# Nanobody substitutions against Q9YBD5

The target was the protein with UniProt accession Q9YBD5, or a domain of it: MEGEGLLVRKIRSGVVIDHIPPGRAFTMLKALGLLPPRGYRWRIAVVINAESSKLGRKDILKIEGYKPRQRDLEVLGIIAPGATFNVIEDYKVVEKVKLKLPEESQGVLRCPNPTCITRKEREKAVSKMVLVSQDPPAYRCVYCGTTVMGDEIHDLISP

The starting binder was this nanobody, numbered sequentially along its chain: EVQLVESGGGVVQPGGSLRLSCAASGFWFSELAMSWVRQAPGKGPEWVSSIWGNSGRTMYADSVKGRFTISRDNSKNTLYLQMNSLRPEDTALYYCAKDFASWNKHDWSSQGTLVTVSS

Here is the predicted structure of the unmutated complex.
């Protein structure tokens, strides 16, 4: 039970992301811009490789005072579908969301194809990637048809 | 601070070979895609090749497929471009770039390494 052997103190308000597949907590922090130098205004606790009845092993993130944007939830769902996103207020979970792969990504996942219209700075076209497989995760660009899968998808998250 | 420093450029005859290197520091090199871009005199920038960080999958511009090979050595934080069967139209300043941002010069190295292919 999480409460009896807490590795990190409970937070008054913010976000707790639980059931993160092991090894992805830092990927999340990087993709959200929460690593130094930009990220040091947040109080962040990271638990790496904790035991999990659900996954065997997991990572956990606790971010005090953090209010994620909708784009941040999309990014988190791409990195760790199935992880549990908890909103905390007054030391209580007030909202719990299971992260999932978005069916579409617009402006978040870039297309890797160098000839795609979305890669041409002058054209200002916004990337649009659509989910074509859950397992393994795979996305296809609506403009040029390029498909990416697995961990490659994480490399395409826009900074 | 992010630093990208290229080397290995020079003058070669058509049909010759060169190997470019890019020493990287100041970021998580092994987890990011890396790219080569070039700019010929009087022309706009051209993407050459990219390599994924996680999978190591590679992509090439049609103009260089079969002649150029991108690779990386994550233990040395170094990106490479092996250029074979060089042609006069390959003459350019070659830059390495962080990530897939081949058109965003903020991610490019600052100096470039000059490759000249001439008889």

Every structure and outcome here reflects a computed view of the interface, and none was measured in a laboratory.

## The binder's second loop and its flanks

Step 1 made G53N, after which the binder was predicted to hold the target more loosely than the starting design did. Neither version could be placed reliably on the target, so no contact explained the difference. The start remained the template, meaning the best design so far, on which the next step was built.

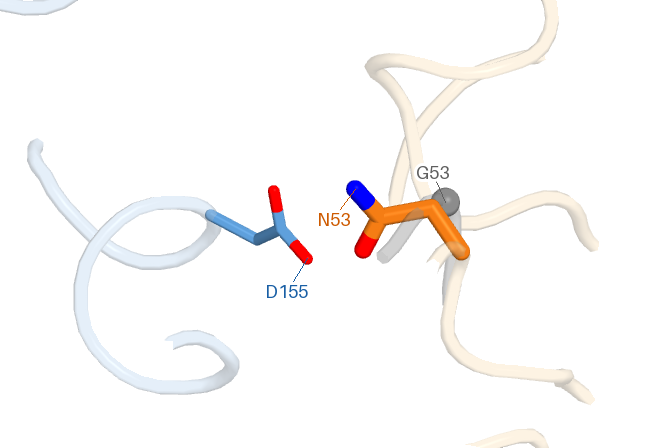
G53N is shown with target D155, with the old side chain in gray, the new one in orange and the target residue in blue. These views use one predicted model apiece and draw its polar contacts as dashes; the discussion ignores those that don't recur across predictions.

In step 2, incorporating M59F reduced the predicted affinity. A flexible side chain just past the binder's second loop became a rigid aromatic ring, but with both binding modes uncertain, the cause of the loss was unclear. M59 stayed.

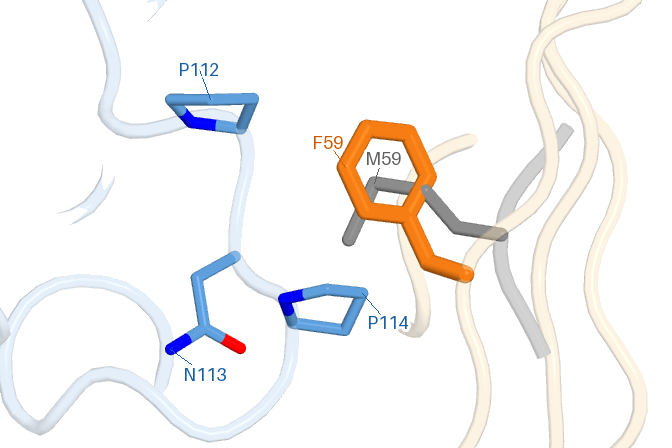
M59F is shown with target P112, N113 and P114.

Step 3 tried G53S, and predicted binding went up. The binder now had a defined position, in which S53 hydrogen-bonded to target D155 through both backbone and side chain. A small hydroxyl suits a nearby carboxylate, and since asparagine had fared worse, size and geometry probably mattered as well as polarity. G53S entered the template.

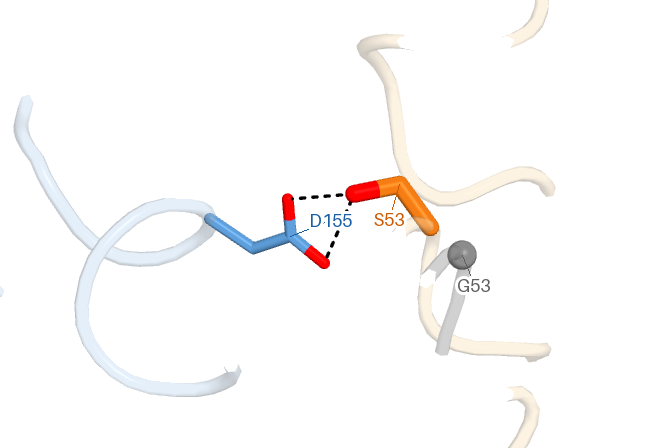
G53S is shown with target D155.

Following N54R+A101Q in step 4, the target was expected to be bound less well than by the template. Binder N54 had rested against target D151 and hydrogen-bonded to its backbone, while binder A101 had only grazed target R119. The variant had no dependable placement. A long arginine may have been unable to reproduce the short asparagine's bond, but neither substitution was tested alone. Both were dropped.

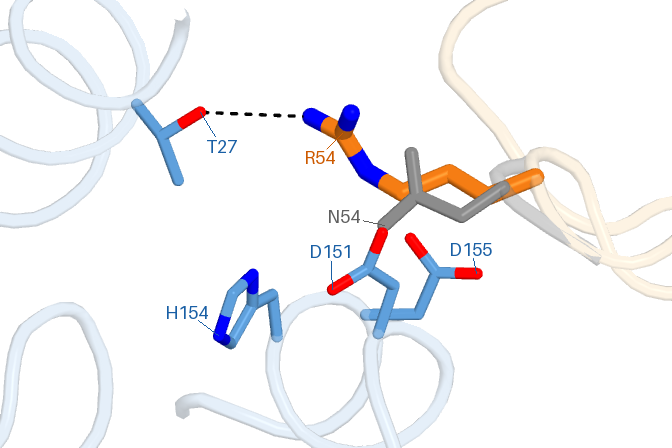
N54R is shown with target T27, D151, H154 and D155.

Step 5 modified the binder through W52H, and its computed affinity fell sharply. W52 had lain against target P112, E152, D155 and L156, spanning a loop proline and a helical surface. With histidine, the binding mode became uncertain. Its smaller, more polar ring probably covered too little of this patch, where even the acidic residues offer carbon atoms for packing. The template kept W52.

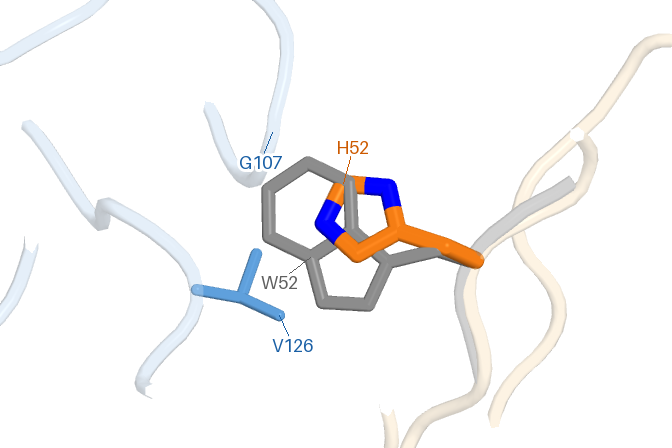
W52H is shown with target G107 and V126, with the earlier binder overlaid on the variant.

## The first and third loops, and the center between them

After E31H+A101T in step 6, the modelled hold on the target was looser than the template's. Binder E31 had packed against target K30 and shared a backbone hydrogen bond with it, whereas A101 had little contact to lose. The variant could not be positioned with confidence. Removing a negative charge beside a lysine may have hurt, though the branched threonine could also have been responsible. Neither was kept.

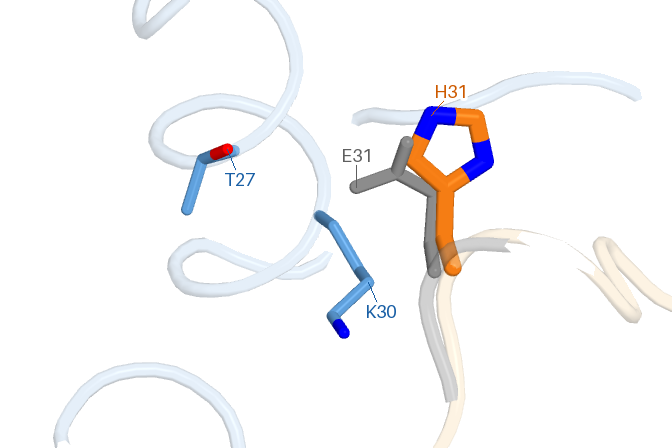
E31H is shown with target T27 and K30.

Incorporating L32Y+A101Y in step 7 greatly boosted the predicted affinity. Binder L32 had only brushed target K30, but Y32 packed against it, as a flat ring can along a lysine's hydrocarbon stem. Nearby, binder W28 gained packing with target F26, and binder E31 gained a hydrogen bond to target T27 while losing its packing with K30. Y101, like the alanine before it, scarcely reached target R119.

The contacts suggested that the first loop had settled better against the target helix, although the two substitutions were not separated. Both were carried into the template.

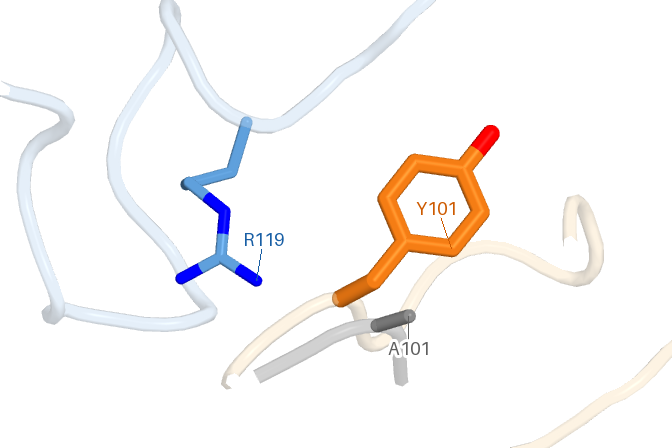
A101Y is shown with target R119.

Step 8 combined W52H+Y101Q, and predicted binding went far down. In the template, W52 had packed against target P112, E152 and D155 and hydrogen-bonded to the E152 backbone, while Y101 had only skimmed target R119. No reliable arrangement emerged for the variant. W52H had already been costly alone and could plausibly account for the loss, which left the effect of Y101Q unknown. The template was unchanged.

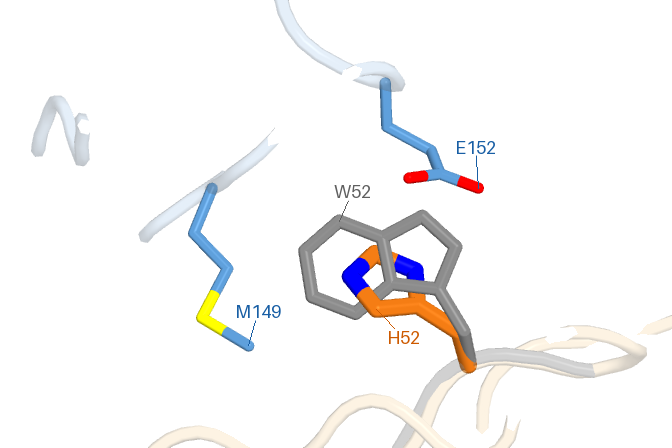
W52H is shown with target M149 and E152, with the earlier binder superimposed on the variant.

Following W28K in step 9, the target was predicted to be bound far worse than by the template. Binder W28 had nestled against target F26 and L35. K28 found no lasting partner, and the binder sat differently on the target. This single substitution suggested that the hydrophobic patch helped to orient the binder, and that a flexible, charged lysine could not stand in for a broad ring there. W28 was retained.

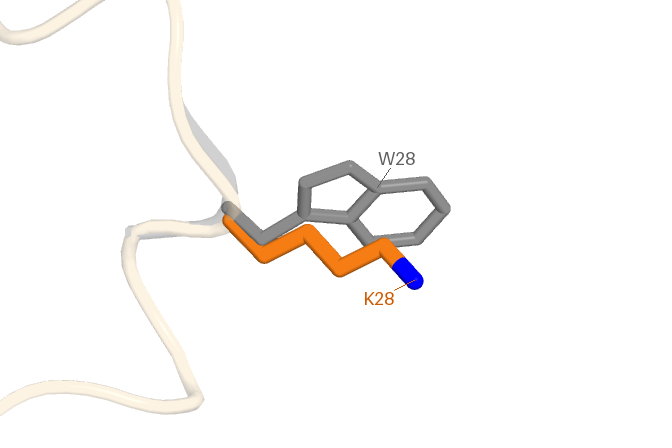
W28K is shown with the earlier binder overlaid on the variant and no target residue drawn.

Step 10 altered the binder through S53R+S102F, and its modelled affinity fell steeply. S53 had supplied the hydrogen bonds to target D155, while S102 had made only glancing contact with target R119. The variant's position was unresolved. Arginine might seem a natural partner for aspartate, but it may have been too long for a site that suited serine. The bulk of F102 was another possible cause, and both serines stayed.

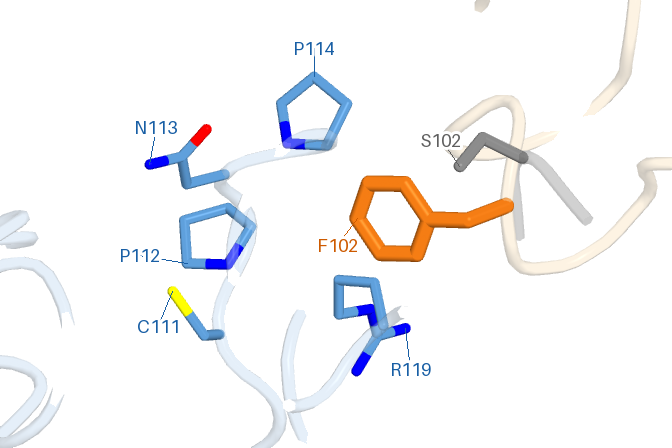
S102F is shown with target C111, P112, N113, P114 and R119.

## The charged contacts and their aromatic neighbors

After W52H+D99Y in step 11, the binder was expected to hold on much more loosely than the template. The pair removed both the tryptophan lying across target P112, E152 and D155 and the salt bridge from binder D99 to target R110. Neutral tyrosine cannot replace that charge pairing, and no trustworthy binding mode remained. Because W52H was damaging alone, this step did not establish how much D99 mattered. Both substitutions were discarded.

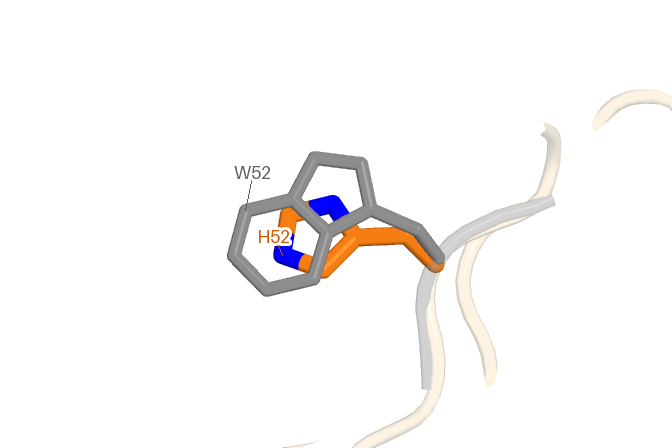
W52H is shown without target residues, with the earlier binder superimposed on the variant.

In step 12, incorporating Y32L+R57A greatly reduced the computed affinity. Binder Y32 had leaned on target K30, and binder R57 had formed a salt bridge with target E152. The variant could not be placed reliably. Leucine had hardly reached K30 earlier, and alanine has neither the length nor the charge to pair with E152, so either change could have contributed. The template kept Y32 and R57.

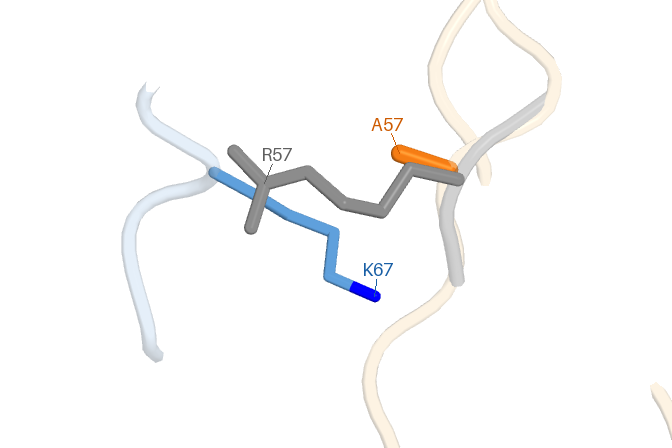
R57A is shown with target K67, with the earlier binder overlaid on the variant.

Step 13 introduced W52Y+N104E, and predicted binding went up by a large margin. Binder N104 had lacked a steady partner, whereas E104 formed salt bridges with target R110 and R119. Y52 still packed against target E152 and D155, but lost the tryptophan's contact with P112 and its hydrogen bond to the E152 backbone. Elsewhere, binder E31 gained packing against target T27.

A carboxylate meeting the target's arginines was the likeliest source of the gain, though no variant isolated it. Tyrosine was at least tolerated at position 52 in this combination, perhaps because it offers more nonpolar surface than histidine. Both substitutions joined the template.

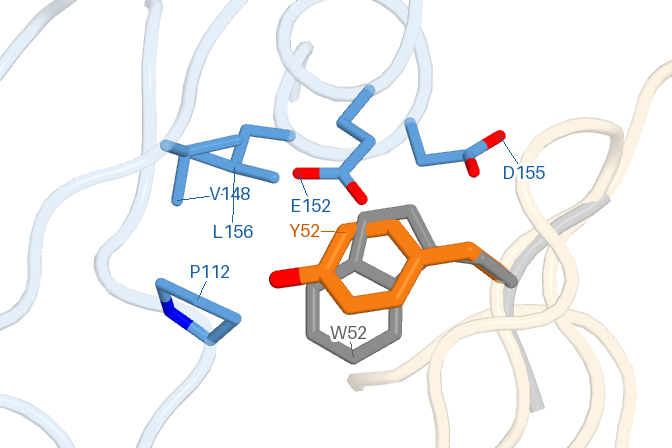
W52Y is shown with target P112, V148, E152, D155 and L156.

Following W28Q+Y101F in step 14, the target was predicted to be bound less well than by the template. W28 had covered target F26, L35 and P36, but Q28 only brushed F26, and binder E31 lost its contacts with target T27 and K30. In this template, Y101 had packed against target R110, R119 and L156 and hydrogen-bonded to the R110 backbone. F101 kept the packing but, lacking the hydroxyl, lost the bond.

Binder Y52 and N54 gained packing with target V148 and D151, respectively, while binder E104 came close to the like charge of target E121. The loosened first loop, the missing hydrogen bond and that repulsion could each have contributed. Neither substitution was kept.

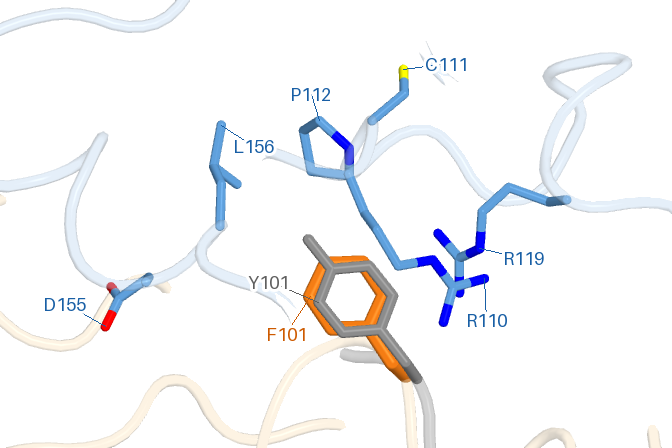
Y101F is shown with target R110, C111, P112, R119, D155 and L156.

## The whole interface

The best design was the one from step 13, which differed from the start by L32Y+W52Y+G53S+A101Y+N104E. It was predicted to bind far better than the start, and its interface was modelled with confidence.

Its sequence was: EVQLVESGGGVVQPGGSLRLSCAASGFWFSEYAMSWVRQAPGKGPEWVSSIYSNSGRTMYADSVKGRFTISRDNSKNTLYLQMNSLRPEDTALYYCAKDFYSWEKHDWSSQGTLVTVSS

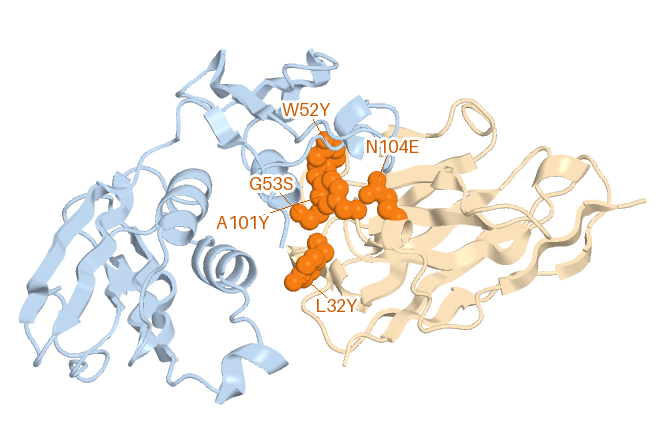
The final complex is shown with the target in pale blue, the binder in pale orange and the side chains that differ from the start as orange spheres.

Against the target's acidic helix, the predictions favored a small hydrogen-bonding serine at binder position 53, facing D155, and a large aromatic residue at 52. Binder S55 and R57 added a hydrogen bond and a salt bridge, respectively, to target E152. In the first loop, the favored residues were tryptophan at 28 over target F26, L35 and P36, glutamate at 31 beside T27, and tyrosine at 32 along K30.

Near target R110 and R119, the predictions favored tyrosine at binder position 101 and a negative charge at 104, although the evidence for these, as for 31, 32 and 57, came from paired substitutions. Nonpolar binder residues covered the target's loop prolines, with M59 and F100 on P112 and W47 on P114, but W47 and F100 were never varied.

The clearest changes to avoid, by these predictions, were histidine at 52 and lysine at 28, followed by asparagine at 53 and phenylalanine at 59, both judged without a reliable structure. Pairs that removed the charge of R57 or D99, or put bulky residues at 53 and 102, were also strongly disfavored.